Antibody Fv design against a Burkholderiales DUF2158 protein

The target was a DUF2158 domain-containing protein from Burkholderiales, possibly one domain of it.

Target sequence: MSQSARITGPVVYREGDGPNITIPEGPIEFQESEFDVTLSWSEGDTRGVTAIPLSDFHRYLAARAIQVEGQPS

Starting Fv: VH: QVQLVQSGSEVKKPGASVKVSCKASGYTDDDYYTSWVRQAPGQGLEWMGWIIPISGYRKYGNNLQGRVTVTTDTSTATAYMEVRSLTSDDTAVYYCARTTVYLDEEDRIVWGQGTLVTVSS VL: DVVMTQSPLSLPVTLGQPASISCRSSQSLLSLNGNNILNWFQQRPGQSPRRLIYKASIRDSGVPDRFSGSGSGTTFTLKISRVEAEDVGIYYCMQSQTAPHTFGQGTKVEIK

In silico complex, binder last:
């Protein structure tokens, strides 16, 4: 079950050894598992999707780069 | 090695509340989360919820709606779980578990010893 | 909620023989990065639970190599290659792909 959040600051992710990719500011959906968080967002006509480590997601929440809707941080 | 020590057993009447503590010995950084699991007598395990202290993020089991609160006090390395409006169905052993968010090779999950809460009239 | 179904619920075994426990989920536990977010726990009599396996097949630190996990998607198996007396207890699968995290009913392993 996915939940809603917003990107309100710099958030990046990497797949493997690839370059850092910036997630655009704005609404996202996320699904949190025990080990990682899957994020999805809209970029024009397409959707971005990635998984980041659980720790990275919660560091972004602490930094207020991601803000979860309906639950204060 | 981190150890978790939970508060002692409690006997409560229906309608009361209980707050169980779970203290970590030795310092750990903010890169962990605490889960709470309970086990009614003779029954299986039930996930109650978790808290990620670095962000304050919490999530609870659906069958517990509105009655459970989990918190942390990072200055004392202690997690808390409170159940309000107790009924006899809440009689169980309550366990805390701490999981390191950065999964290195050793001691990734540690369990408390359990706290028996008995709810009786 | 994701329903986890274990079989058998009772498993009498002979010392030194293999044991196998099945776990089925009502939804796929396969994450977008290819991991199956399925855990196996052991609870010895009178003790707290202990994690044996995470991500379906990875043994936790200090878990003997006679324990192994396999499976993908909705079907998973825990195997004990040679049961020892200390393996008596109740074994639970648990999905943690989505909250609420949910356990199977448990499989009681005992020596016959």
């Amino acid at each position: 079950m996915s939940q809603s959040a917003r990107i309100t600051g710099p958030v990046v992710y990497r797949e493997g050894d690839g370059p850092n990719i910036t997630i655009p500011e704005g609404p996202i959906e996320f699904q949190e598992s025990e080990f990682d968080v899957t994020l999805s967002w809209s970029e024009g006509d397409t959707r971005g999707v990635t998984a980041i480590p659980l720790s990275d997601f919660h560091r972004y929440l602490a930094a207020r780069a991601i803000q979860v809707e309906g639950q204060p941080s | 090695q981190v150890q978790l020590v939970q508060s002692g057993s409690e006997v409560k009447k229906p309608g009361a509340s209980v707050k169980v503590s779970c203290k970590a010995s030795g310092y750990t950084d903010d890169d962990y989360y605490t889960s709470w699991v309970r086990q009614a007598p003779g029954q299986g395990l039930e996930w109650m919820g978790w808290i990620i202290p670095i962000s304050g993020y919490r999530k609870y089991g659906n069958n517990l709606q509105g009655r459970v609160t989990v918190t942390t006090d990072t200055s004392t390395a202690t997690a808390y779980m409170e159940v309000r409006s107790l009924t006899s169905d809440d009689t169980a052993v309550y366990y805390c578990a701490r999981t390191t968010v950065y999964l290195d090779e050793e001691d990734r999950i540690v369990w408390g010893q359990g706290t028996l809460v008995t709810v009786s009239s | 909620d994701v329903v986890m179904t274990q079989s058998p619920l009772s498993l009498p075994v002979t010392l030194g023989q293999p044991a196998s426990i099945s776990c089925r989920s009502s939804q796929s536990l396969l994450s977008l990065n290819g991991n199956n977010i399925l855990n196996w726990f052991q609870q010895r009599p009178g003790q707290s639970p202990r994690r044996l396996i995470y991500k379906a097949s990875i043994r936790d630190s200090g878990v003997p190599d006679r324990f192994s996990g396999s499976g993908s998607g909705t079907t998973f198996t825990l195997k004990i290659s040679r049961v020892e007396a200390e393996d008596v207890g109740i074994y639970y699968c648990m999905q943690s792909q989505t909250a609420p995290h949910t356990f199977g009913q448990g499989t009681k392993v005992e020596i016959k």

The site spanned a largely acidic strand and loop, E32 to D36, and a helix, L54 to A62. Numbering is sequential along each chain; binder residues are marked VH or VL, and all others are the target's. No design was made or tested, so structures and outcomes alike were computed. The template was the best design at each point.

1. VH Y33->W replaced a tyrosine that hydrogen-bonded to E34 and packed against E34 and L54. All told, the candidate was predicted to bind more weakly. No reliable pose emerged; the bulkier ring, lacking a hydroxyl, may have suited E34 poorly.

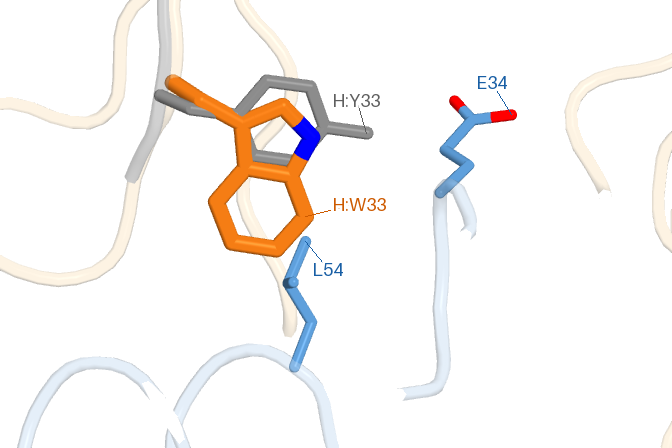
VH Y33->W near E34 and L54, with the old side chain gray, the new one orange and target residues blue. In every panel, a dashed line is a polar contact in that particular model; the text counts only contacts that most of the models share.

2. VL T98->K altered a residue that only grazed M1 and E32. Compared with the template, its predicted binding was worse. Its placement was uncertain, leaving it unclear why lysine did not profit from the nearby acid.

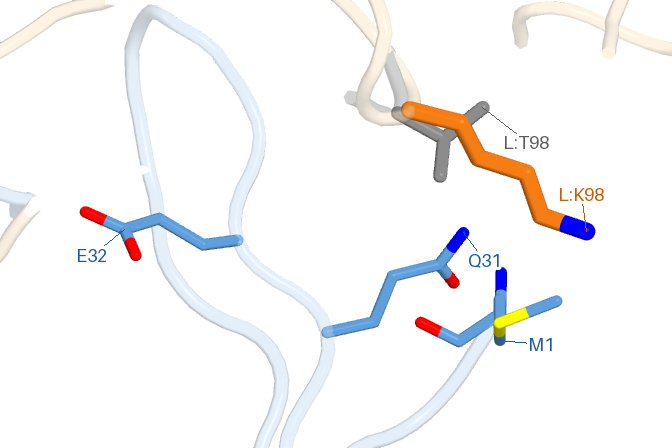
VL T98->K near M1, Q31 and E32, overlaid on the template's pose.

3. VH V101->L and VH Y102->T changed a valine resting on L54 and S55 and a tyrosine without steady contact. Due to the pair, the modelled interaction was greatly reinforced, and this became the template. Leucine kept the same partners and threonine gained none. Longer reach may have improved packing on the helix, but neither mutation was isolated.

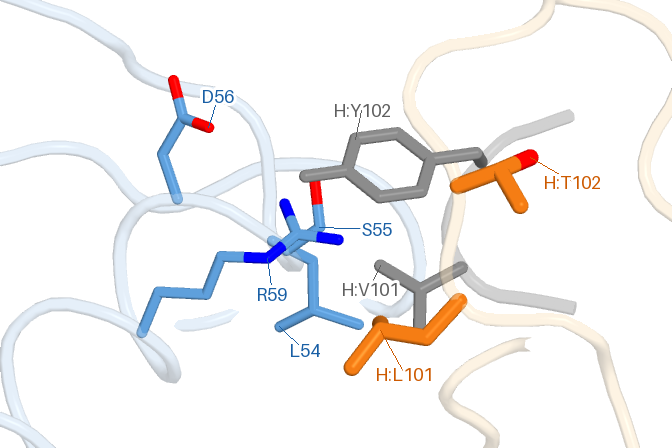
VH V101->L and VH Y102->T near L54, S55, D56 and R59.

4. VL I37->M and VL K55->Q replaced residues lying against F35, the isoleucine also touching S33. Grafting them onto the template greatly loosened its predicted grip. Methionine packed on E34 and F35, but glutamine scarcely reached F35 and VL Y54 lost it, suggesting a weakened cradle around that ring.

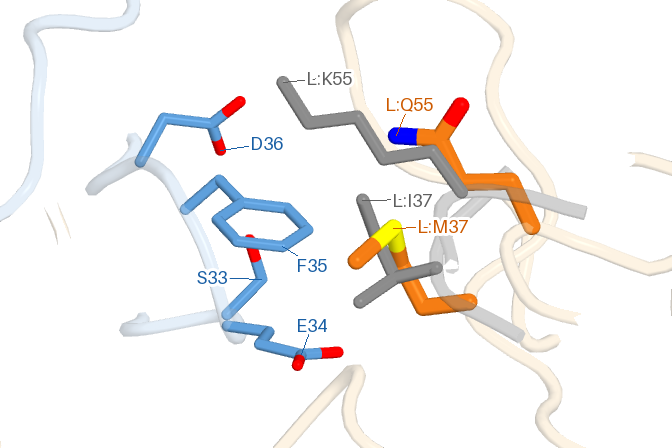
VL I37->M and VL K55->Q beside S33 to D36.

5. VH L101->I and VL I37->W changed the contacts with L54 and S55, and with S33 and F35, respectively. Against the target, the candidate was predicted to perform far worse than the template. No dependable pose resulted; altered branching or added bulk could have spoiled the fit.

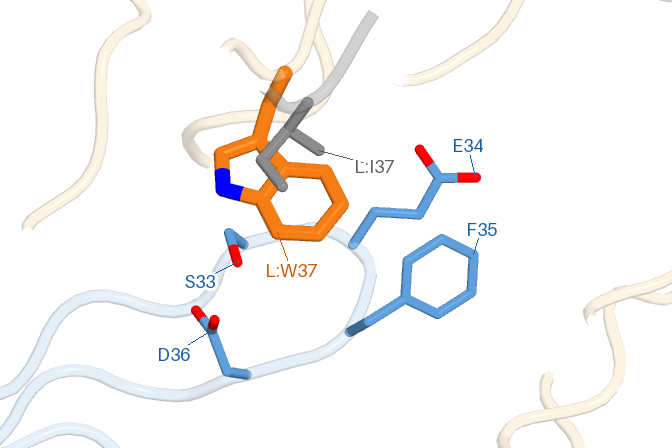
VL I37->W beside S33 to D36.

6. VH Y57->D replaced a ring that hydrogen-bonded to Q3 and E32 and packed on E32, H58 and Q71. VL S96->R replaced a serine holding E34 through backbone and side-chain hydrogen bonds. Following both, the modelled complex was far less stable. The pose changed: aspartate had no steady partner, while arginine bonded to the backbone of E15 and D17. Disturbing two anchors probably cost the original arrangement.

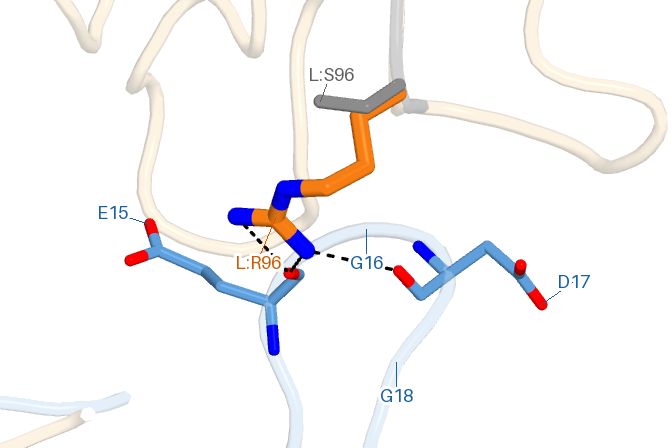
VL S96->R near E15 to G18, with the template overlaid on the candidate's pose.

7. VH Y57->H and VL T98->V changed that same tyrosine and the threonine brushing M1, Q31 and E32. All told, the candidate was expected to bind much more weakly. The pose was unresolved, though histidine might have been too short to bridge Q3 and E32.

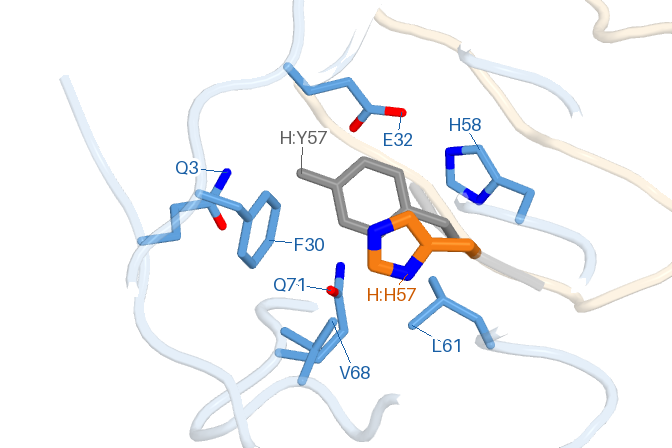
VH Y57->H near Q3, E32, H58 and Q71, overlaid on the template's pose.

8. VH L103->F and VL S96->K replaced a leucine without steady contact and the serine holding E34. Predicted binding was judged far worse than the template's. No trustworthy pose was found. As with arginine, a long cation may not have fitted where serine approached E34 so closely.

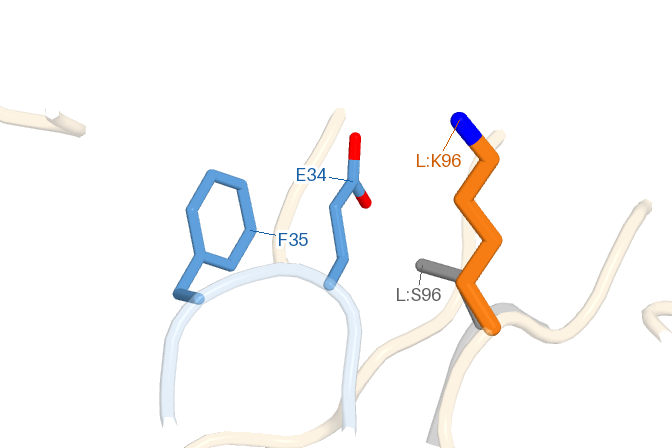
VL S96->K near E34 and F35.

9. VH Y57->I and VL K55->E replaced the tyrosine spanning Q3, E32 and H58 and the lysine against F35. Due to these mutations, the computed interaction was severely undermined. Without a credible pose, the likely causes were isoleucine's lack of a hydrogen-bonding group and glutamate's charge near an acidic loop.

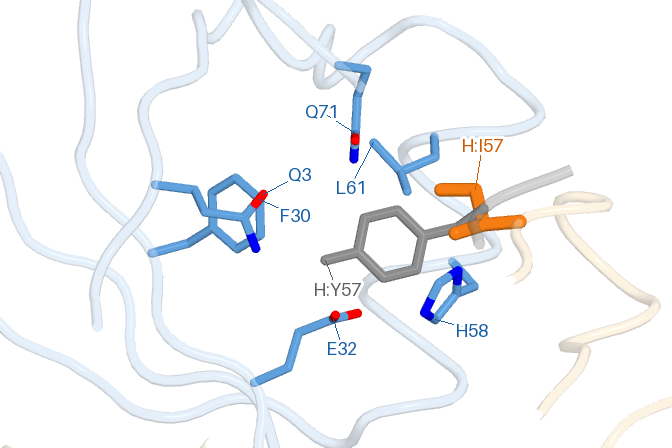
VH Y57->I near Q3, E32, H58 and Q71.

10. VH L101->N and VL Q97->E altered the leucine on L54 and S55 and a glutamine skimming Q31 to S33. Grafting them in loosened the predicted grip sharply. The pose was indeterminate; a polar amide beside L54 and another acid near E32 were both plausible liabilities.

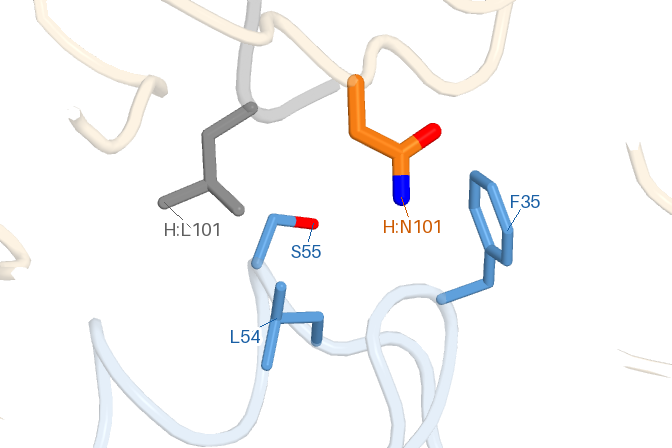
VH L101->N near F35, L54 and S55, overlaid on the template's pose.

11. VH Y57->W and VH I109->D changed the tyrosine bonded to Q3 and E32 and an isoleucine with no steady partner. The candidate was predicted to perform worse than the template. Tryptophan kept the E32 bond and packed on F30, E32, H58, L61 and V68, aspartate made no steady contact, and VL R51 gained a salt bridge to E34. However, the tyrosine's links to Q3 and Q71 vanished, as did those of VH R58 to Q71 and VL L32 to A51, perhaps outweighing the gains.

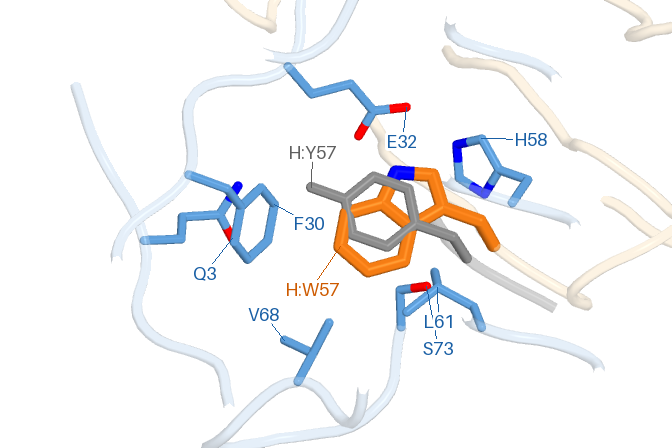
VH Y57->W near Q3, F30, E32, H58, L61 and V68.

12. VH Y57->E and VL S96->N replaced the hydroxyl-bearing partners of Q3 and E32, and of E34, respectively. Following these mutations, the complex was predicted to be much less stable. No firm pose emerged. Glutamate may have repelled E32, and even asparagine may have crowded E34.

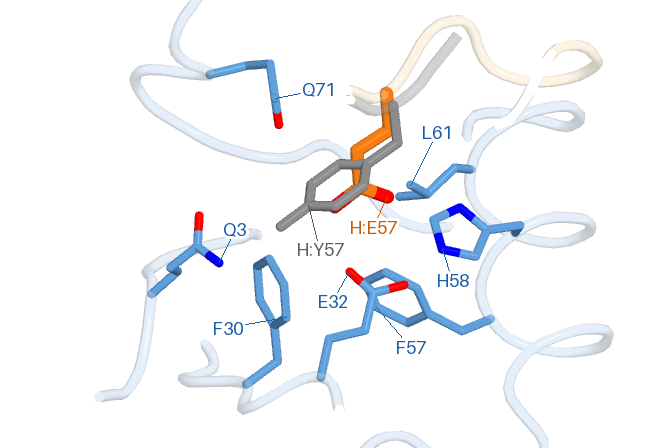
VH Y57->E near Q3, E32, H58 and Q71, overlaid on the template's pose.

13. VH D107->N and VL A99->I changed an aspartate grazing F35 and an alanine without steady contact. All told, the candidate was predicted to bind more strongly, and it became the template. Asparagine still only grazed F35, while isoleucine packed on E32. The added packing, the removal of charge near the acidic loop, or both could have helped.

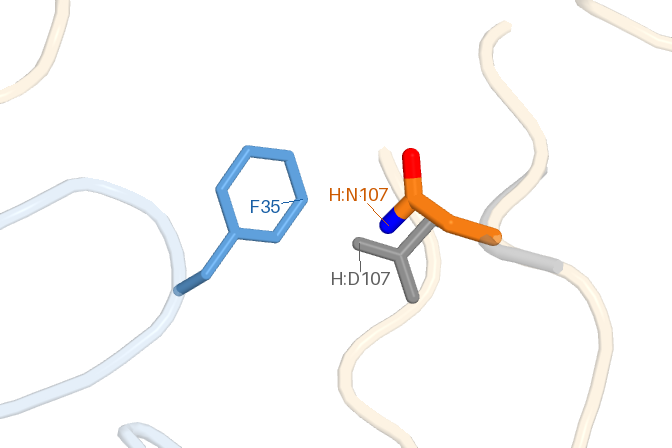
VH D107->N near F35.

14. VH K59->Y and VL K55->Y replaced lysines that hydrogen-bonded to Q3 and packed on F35, respectively. Against the template, predicted binding was judged far worse. No reliable pose was obtained; two rigid rings and two fewer positive charges may have suited this surface poorly.

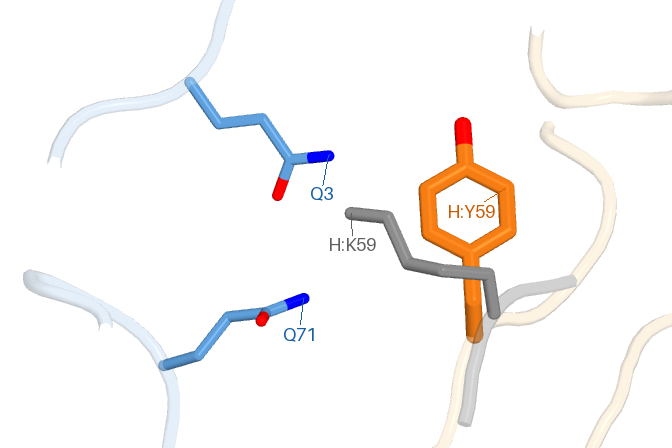
VH K59->Y near Q3 and Q71, overlaid on the template's pose.

15. VH Y33->T and VL K55->N shortened the tyrosine contacting E34 and L54 and the lysine on F35. Due to the pair, the modelled interaction was undermined. Asparagine retained F35, but threonine lost E34 and hardly reached L54. With the tryptophan result, this suggested a need for tyrosine's particular reach and hydroxyl.

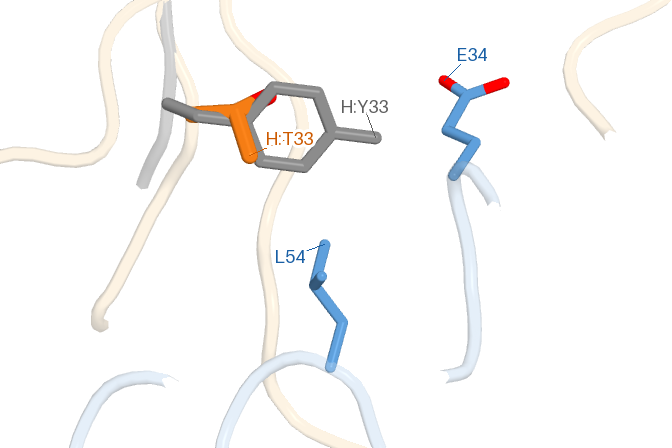
VH Y33->T near E34 and L54.

16. VH I52->F replaced an isoleucine packed against H58. Grafting it onto the template improved the predicted grip, and it was retained. Phenylalanine touched both L54 and H58, probably covering the helix more fully. VH N107 gained an E34 hydrogen bond and F35 packing, and VL R51 a salt bridge to E34, while VH Y33 stopped packing on E34 but kept its hydrogen bond.

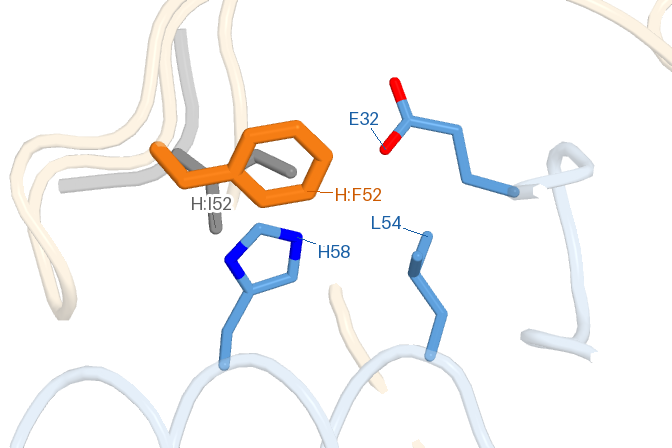
VH I52->F near E32, L54 and H58.

The best design carried VH I52->F, VH V101->L, VH Y102->T, VH D107->N and VL A99->I. It was predicted to bind far better than the starting Fv, with a confidently modelled interface.

Final Fv: VH: QVQLVQSGSEVKKPGASVKVSCKASGYTDDDYYTSWVRQAPGQGLEWMGWIFPISGYRKYGNNLQGRVTVTTDTSTATAYMEVRSLTSDDTAVYYCARTTLTLDEENRIVWGQGTLVTVSS VL: DVVMTQSPLSLPVTLGQPASISCRSSQSLLSLNGNNILNWFQQRPGQSPRRLIYKASIRDSGVPDRFSGSGSGTTFTLKISRVEAEDVGIYYCMQSQTIPHTFGQGTKVEIK

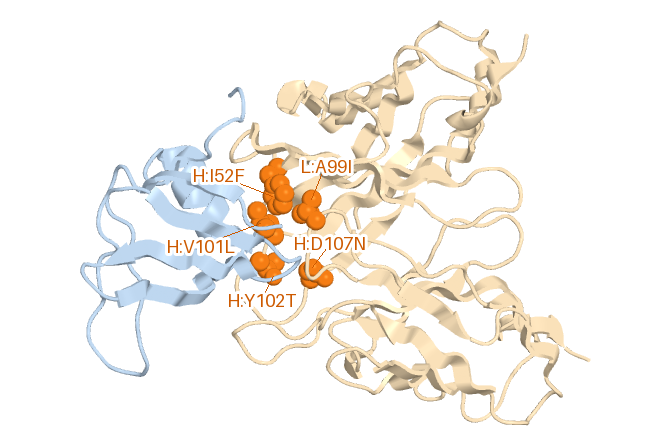
The final complex, with the target pale blue, the binder pale orange and mutated side chains as orange spheres.

The predictions favored a binder that surrounded E34 with polar partners: tyrosine at VH 33, a small serine at VL 96, asparagine at VH 107 and arginine at VL 51. Neighboring F35 lay against VL I37, VL Y54 and the long side chain of VL K55. On the helix they favored hydrophobic cover, with phenylalanine at VH 52 and leucine at VH 101, while VH S55 hydrogen-bonded to H58 and VH D31 paired with R59. Tyrosine at VH 57 joined Q3, E32 and the helix, supported by VH K59 at Q3 and by VH W50 and VL I99 packing on E32.

They disfavored replacing VH Y33, VH Y57 or VL K55, enlarging VL S96, lysine at VL 98, and new acids near the E32 to D36 stretch. Only VH I52->F, VH Y33->W and VL T98->K were tried alone, so the other preferences remained inferences from paired mutations and modelled contacts.